# Fitting a helical minibinder to ribosomal silencing factor RsfS

The target, ribosomal silencing factor RsfS from Actinomycetota, offers a site where aromatic and aliphatic side chains from a sheet and a neighboring helix lie among charged groups and exposed loop backbone. A binder must cover the nonpolar surface without stripping water from polar groups that it cannot then satisfy. Here the candidate is a 64-residue minibinder that presents two helices.

Target sequence: MSARLPGYTPEARDERTRRELNPLEQARETAALCQEKLATDVTILDMQGVCDFTDYFVIASGRNTRQTKAVYDEVAQVLKKDHALLPRSTAGVREGDWIVADFLDVVLHLFTPETRSFYRLEELWDDVPSVEVAAV

Starting binder: MKEEEKEKISEAEKFFLRMLIGRLIRQIKKVIKKIEKGENSEEENEAIKRIPKLLKKILKMLQQ

The predicted pose of the binder on its target:
Amino acid sequence: MSARLPGYTPEARDERTRRELNPLEQARETAALCQEKLATDVTILDMQGVCDFTDYFVIASGRNTRQTKAVYDEVAQVLKKDHALLPRSTAGVREGDWIVADFLDVVLHLFTPETRSFYRLEELWDDVPSVEVAAV
Amino acid sequence: MKEEEKEKISEAEKFFLRMLIGRLIRQIKKVIKKIEKGENSEEENEAIKRIPKLLKKILKMLQQ
């Protein structure tokens, strides 16, 4: 229905580009997508006072490597479709025990519970503020 | 921990460390260029203070 060539769809362009996400909005949408795919312990860290290369980390757990991959795929697909946001680079997607996706303004970290407790990124960054994430 | 016993280093860990180190280097270069131009602002002073903070995070990560 809305799949028109040459890809000239006023609504799609208006809605997606009209909603050019600022970094905080990106972080919140990324976190919400993680929660929709049943990731747990979803946390947003505000990195602005510590570094100038990214504004937010989003950290979440999948129950296992299959779920971390599924969460990543959903986040990447939705951000691409809805906002034309692509990661500059990713690592760990094949293994799934720790996936890192660098979206520039936001870095997404997906862990299994075991790797999350092993690497303890939140403890490393315990001096930065967190952003409230809606309870699920 | 011996190197052979640590044969499965996560690709994500290597990537994240490289990203942090690369970004730290760029931040240092940016500060150096501003100092060479004689710029002396509050924003530059805050940027200089962030460098040791990020370096400490990288060092802590490497110690785990």
């Amino acid at each position: 229905m809305s799949a028109r060539l040459p890809g000239y769809t006023p609504e799609a362009r208006d809605e997606r580009t009209r909603r050019e996400l600022n970094p905080l909005e990106q972080a919140r949408e990324t976190a919400a997508l993680c929660q929709e795919k049943l990731a747990t312990d979803v946390t947003i860290l505000d990195m602005q006072g510590v570094c100038d290369f990214t504004d937010y980390f989003v950290i979440a757990s999948g129950r296992n490597t299959r779920q971390t991959k599924a969460v990543y795929d959903e986040v990447a697909q939705v951000l691409k479709k809805d906002h034309a946001l692509l990661p500059r680079s990713t690592a760990g997607v094949r293994e799934g025990d720790w996936i890192v996706a660098d979206f520039l303004d936001v870095v997404l970290h997906l862990f299994t519970p075991e790797t999350r407790s092993f690497y303890r990124l939140e403890e490393l960054w315990d001096d930065v503020p967190s952003v409230e994430v809606a309870a699920v | 921990m011996k190197e052979e016993e640590k044969e499965k280093i996560s690709e994500a860990e290597k990537f994240f460390l490289r990203m942090l180190i690369g970004r730290l280097i760029r931040q240092i270069k940016k500060v150096i260029k501003k100092i060479e131009k004689g710029e002396n602002s509050e924003e530059e002073n805050e940027a200089i203070k962030r460098i040791p903070k990020l370096l400490k995070k990288i060092l802590k990560m490497l110690q785990q």

All structures and effects on binding described here come from computation, with no experimental measurement behind them. Each trial makes one or more replacements in the running best, initially the starting binder, and is compared with it.

## The first helix and the target's sheet

Trial 1 combines Ser10Thr, Glu11Asn and Met19Gln, and is predicted to bind far worse. Originally, binder Met19 lies against target Asp102 and Val107, while Ser10 is peripheral and Glu11 sits near a like charge, target Glu95. A polar amide may suit the valine less well than methionine does, but the variant cannot be placed reliably, and the three effects cannot be separated.

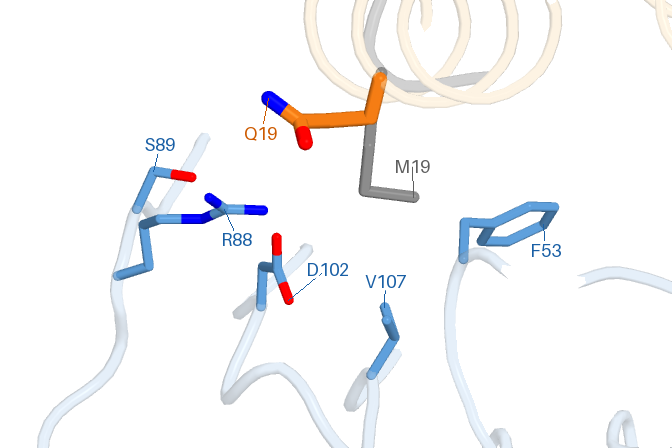
Met19Gln near target Asp102 and Val107, with the old side chain gray, the new one orange and target residues blue. Only one of the repeated predictions is pictured each time, with dashes for its possible hydrogen bonds; the text counts only contacts that most of the models share.

Glu11Ala, Glu13His and Phe16Tyr, in trial 2, also give far worse predicted binding. Binder Glu13 had hydrogen-bonded to target Tyr119, and Phe16 had nestled among target Phe57, Trp98, His109 and Leu121. Burying tyrosine's hydroxyl there could be costly, although no dependable model of the complex emerges to test this.

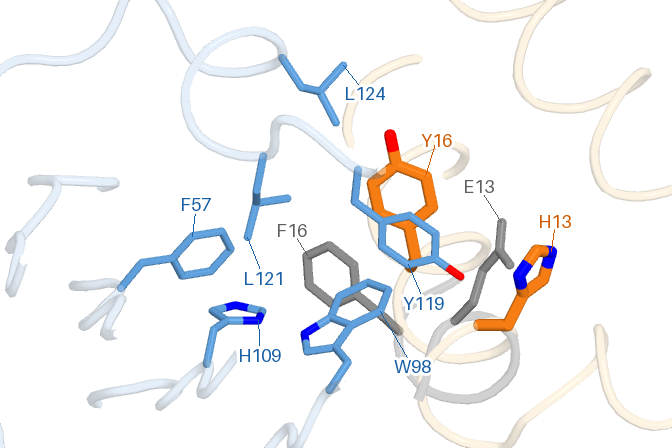
Phe16Tyr and Glu13His with target Phe57, Trp98, His109, Tyr119 and Leu121.

Trial 3 makes Ala12Glu alone, and the modelled binding is far worse, with no well-defined placement. The alanine's methyl group rests on target Trp98. Glutamate probably brings too much bulk, as well as a charge, to this close approach.

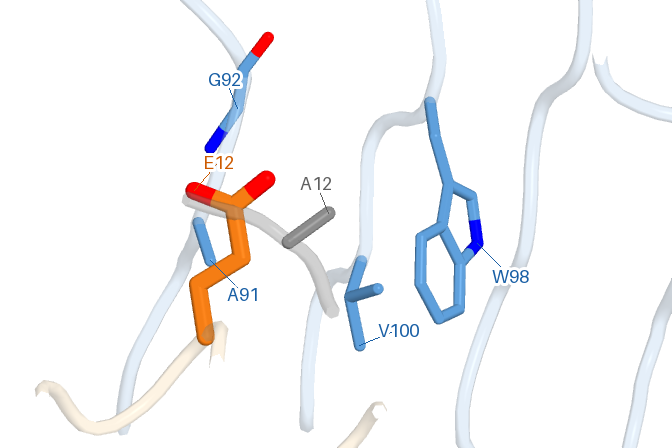
Ala12Glu beside target Ala91, Trp98 and Val100.

## The second helix and the target's Leu124

With Lys57Arg, trial 4 is predicted to bind far worse. Binder Lys57 lies along target Leu124 and Trp125, hydrogen-bonds to the Leu124 backbone and forms a salt bridge with target Asp127. Arginine keeps the charge, yet the complex becomes uncertain. Its broad, flat tip may fit differently, but the contacts leave so large a loss unexplained.

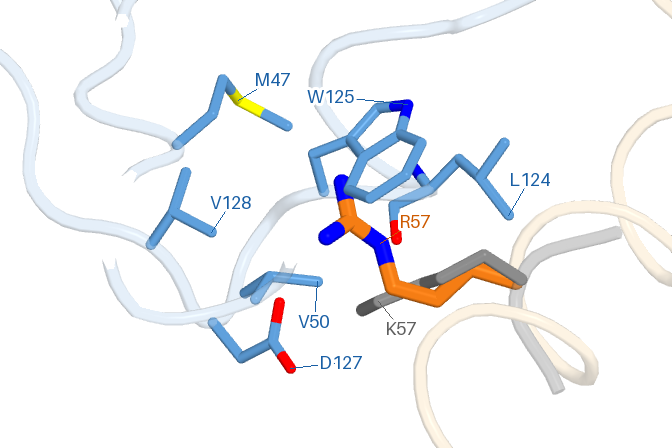
Lys57Arg, laid onto the earlier design's pose, near target Leu124, Trp125 and Asp127.

Met61Phe leaves predicted binding about the same in trial 5. The ring retains methionine's contacts with target Trp98 and Leu124 and adds Tyr119 and Leu121. Meanwhile, binder Leu20 loses contact with target Phe53, and binder Arg23 shifts its polar interactions. Gains and losses may cancel, and Met61 stays.

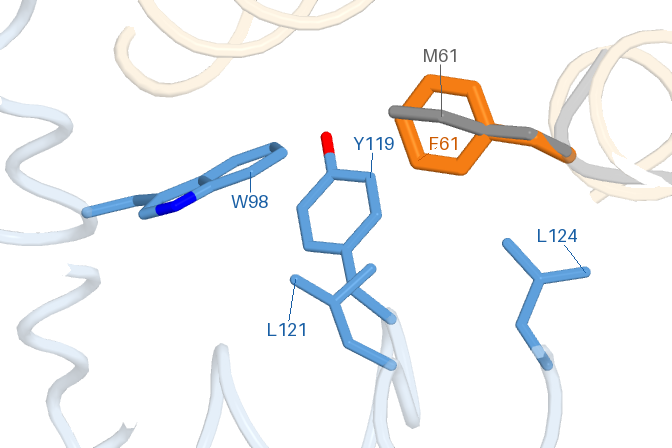
Met61Phe among target Trp98, Tyr119, Leu121 and Leu124.

## From the target's Phe53 loop to Trp98

Trial 6 introduces Arg23Gln, which is predicted to bind better. Arginine had a salt bridge to target Asp102 and a hydrogen bond to the Phe53 backbone, but also lay close to the positive target Arg88. Glutamine instead hydrogen-bonds to the backbone of target Val50 and Asp52, and binder Phe16 gains contact with target Phe53 and Trp125. A neutral amide that matches the loop and avoids repulsion seems worth more than the salt bridge. This variant becomes the running best.

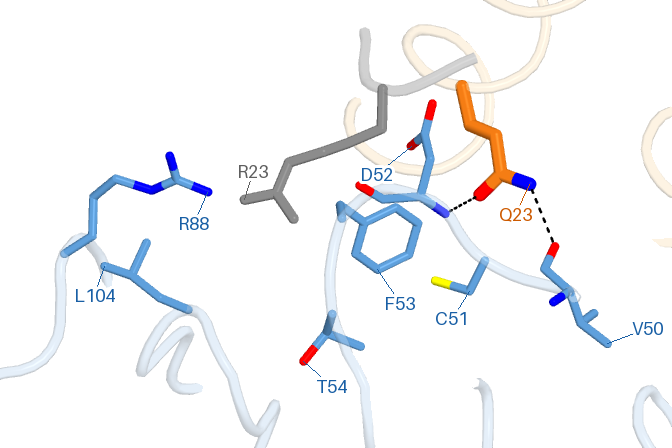
Arg23Gln with target Val50, Cys51, Asp52, Phe53 and Arg88.

Far worse binding is computed for Glu13Pro with Leu20Ala in trial 7, and the binder sits differently. Position 13 loses target Trp98 and only grazes Tyr119, while position 20 trades target Phe53 and Trp125 for Leu124. Proline can disrupt a helix and alanine removes nonpolar surface, so either could be responsible.

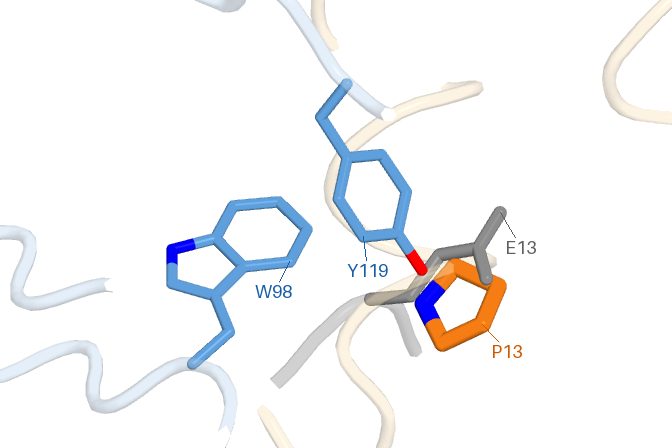
Glu13Pro beside target Trp98 and Tyr119.

Trial 8 joins Ala12Gly, Phe15Leu and Met19Phe, and is predicted to bind far worse. In the running best, binder Phe15 spans target Ser89, Ala91, Val100 and Asp102, and Met19 touches target Phe53. These replacements redistribute bulk along one helix face, but without a trustworthy new structure none can be singled out.

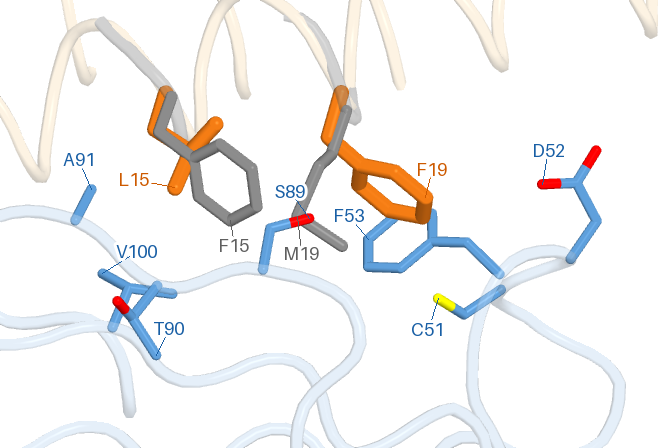
Met19Phe and Phe15Leu, laid onto the earlier design's pose, near target Phe53, Ser89, Ala91 and Val100.

Ala12Trp, in trial 9, yields far worse modelled binding and no settled arrangement. Tryptophan is uncharged, so its resemblance to the glutamate result suggests that room against target Trp98 is the limitation.

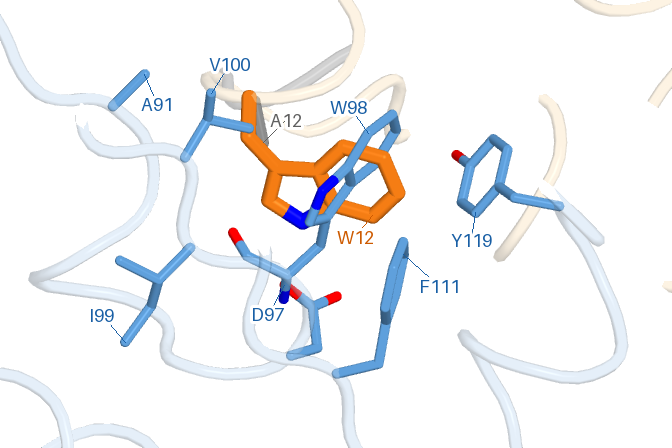
Ala12Trp, laid onto the earlier design's pose, near target Ala91, Trp98 and Val100.

The Glu13Leu and Gln64Pro pair of trial 10 is predicted to bind better. Leucine gives up the hydrogen bond to target Tyr119 but still lies against that ring and Trp98, plausibly a better setting for hydrocarbon than for carboxylate. The terminal proline keeps glutamine's contacts with target Phe118 and Tyr119, and binder Met19 regains contact with target Asp102. Neither replacement is tested alone, and both enter the running best.

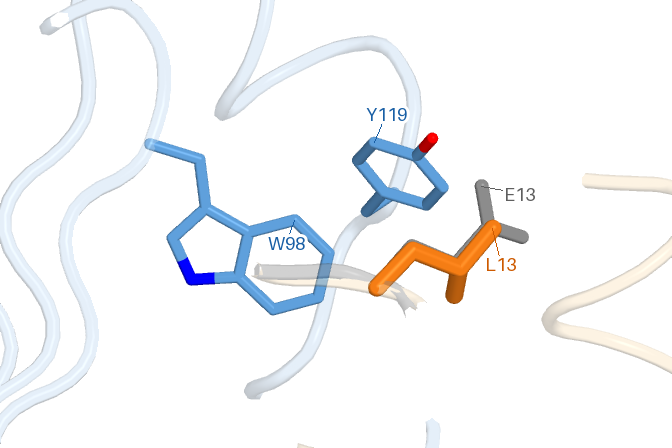
Glu13Leu against target Trp98 and Tyr119.

In trial 11, Ala12Leu and Phe15Trp make predicted binding far worse, leaving the binder's position unresolved. Both enlarge side chains that already touch the target, at Trp98 and around Val100 respectively. Crowding at position 12 would fit the earlier results, though Trp15 may contribute.

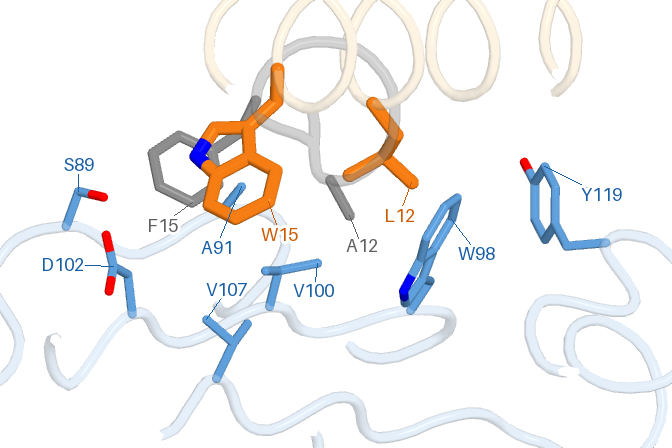
Phe15Trp and Ala12Leu with target Ser89, Ala91, Trp98 and Val100.

Trial 12 isolates Ala12Gly, and computed binding is essentially unchanged. Glycine makes only glancing contact with target Trp98 and its neighbors. Smallness therefore seems to matter more than the methyl contact, and glycine alone does not account for trial 8. Ala12 is retained.

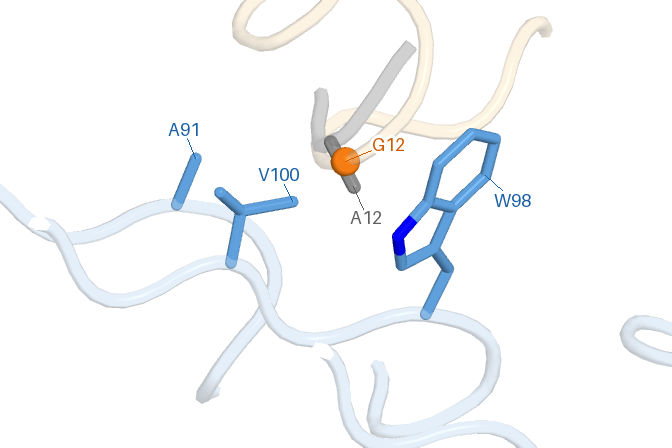
Ala12Gly near target Ala91, Trp98 and Val100.

## Binder position 19 and its surroundings

Met19Ile with Gln23Trp is predicted to bind worse in trial 13. Isoleucine keeps contact with target Phe53 but loses Asp102. Tryptophan covers more of the loop and reaches target Trp125, yet forfeits both of glutamine's backbone hydrogen bonds. The added surface apparently fails to repay these combined losses.

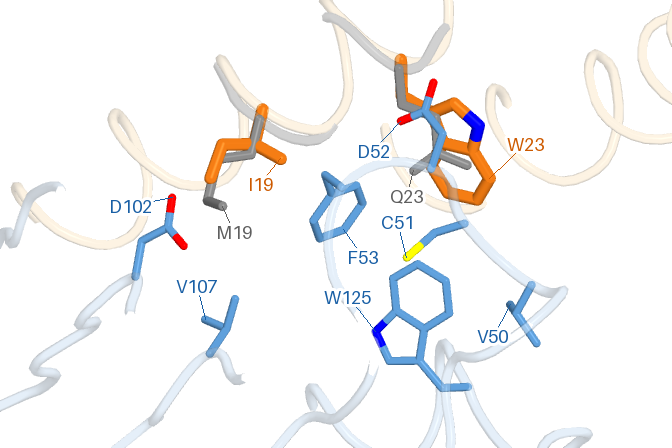
Gln23Trp and Met19Ile with target Val50, Asp52, Phe53, Asp102 and Trp125.

Trial 14 makes Leu13Met, Met19Leu and Lys57Val, and the expected binding is worse. Met13 preserves leucine's contacts, whereas Leu19 no longer reaches target Asp102. Val57 touches target Leu124 and Trp125 but cannot supply lysine's hydrogen bond. Either loss might matter, and a new salt bridge from binder Lys53 to target Asp127 does not appear to compensate.

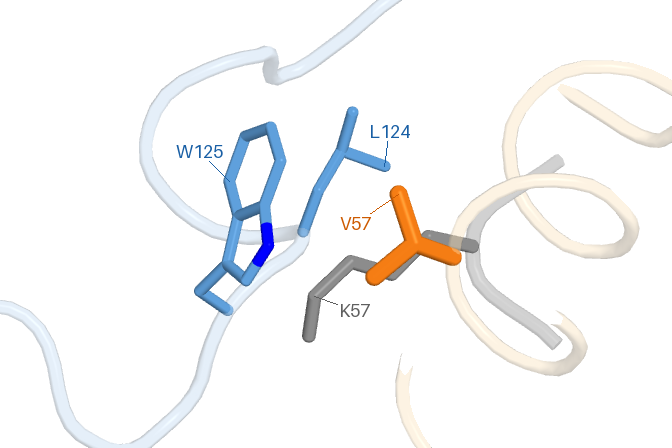
Lys57Val beside target Leu124 and Trp125.

Met19Lys alone, in trial 15, is predicted to bind far worse. Methionine's contacts with target Phe53 and Asp102 disappear, the binder adopts another orientation, and lysine finds no consistent partner. In this sequence, the new charge seems to be poorly accommodated.

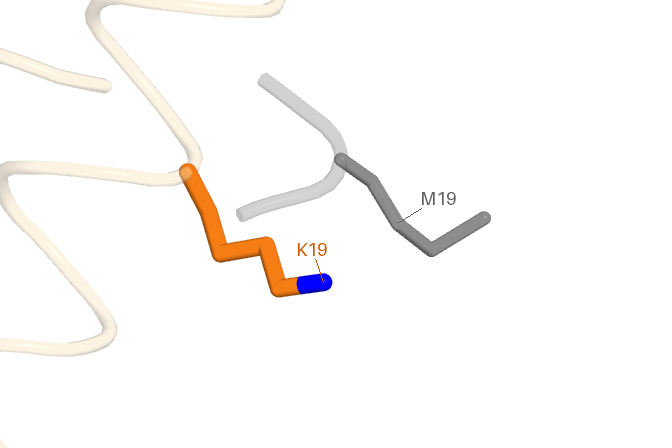
Met19Lys, with the old binder laid onto the new pose and no target residue close enough to draw.

Trial 16 combines Ser10Pro, Phe15Leu and Met19Lys, and is predicted to bind better. Lysine now lies against target Phe53, hydrogen-bonds to Ser89 and forms a salt bridge with Asp102, despite the nearby Arg88. Leu15 keeps contact with target Ser89, Ala91 and Val100, adds Thr90 and withdraws from Asp102. Pro10, just before the helix, only brushes the target. The smaller leucine may open Asp102 to lysine, although proline could also help by shaping the helix start. All three are kept, showing that a replacement's value can depend on its neighbors.

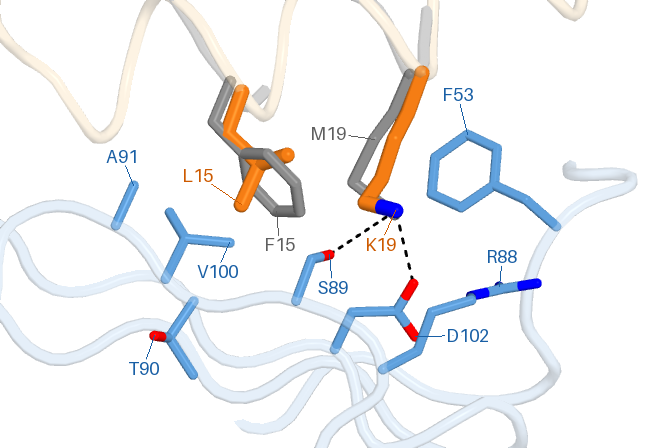
Phe15Leu and Met19Lys with target Phe53, Arg88, Ser89, Val100 and Asp102.

## What the target asks of a binder

The design from trial 16 is the best overall. It carries Ser10Pro, Glu13Leu, Phe15Leu, Met19Lys, Arg23Gln and Gln64Pro, has a confidently modelled interface, and is predicted to bind far better than the starting binder.

Final binder: MKEEEKEKIPEALKLFLRKLIGQLIRQIKKVIKKIEKGENSEEENEAIKRIPKLLKKILKMLQP

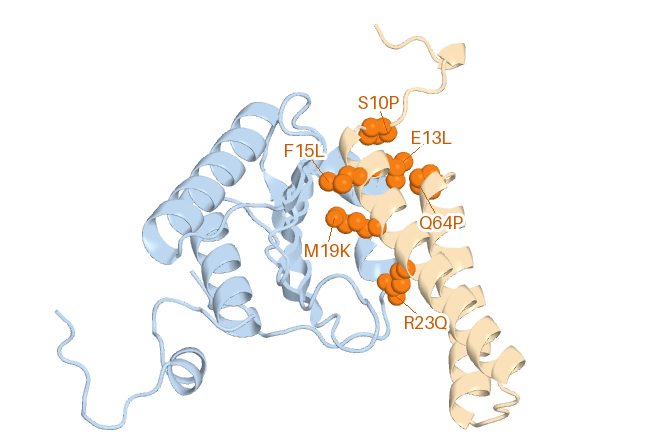
The whole final complex, with the target pale blue, the binder pale orange and side chains that differ from the start as orange spheres.

The predictions favor a nonpolar center in which binder Phe16 sits among target Phe53, Phe57, Trp98 and Trp125, flanked by Leu13, Leu20 and Met61, with Pro64 against target Phe118 and Tyr119. Binder position 12 needs to stay small, either alanine or glycine, while position 61 also accepts phenylalanine.

Around that center, they favor precisely placed polar groups: binder Gln23 for the backbone of target Val50 and Asp52, Lys57 for that of Leu124, and Lys19 for target Ser89 and Asp102, accompanied by Leu15 and Pro10. They argue against bulk at position 12, arginine at 57 and lysine at 19 introduced on its own. More tentatively, they discourage proline at 13, shortening Leu20, and exchanging backbone hydrogen bonds for extra nonpolar contact.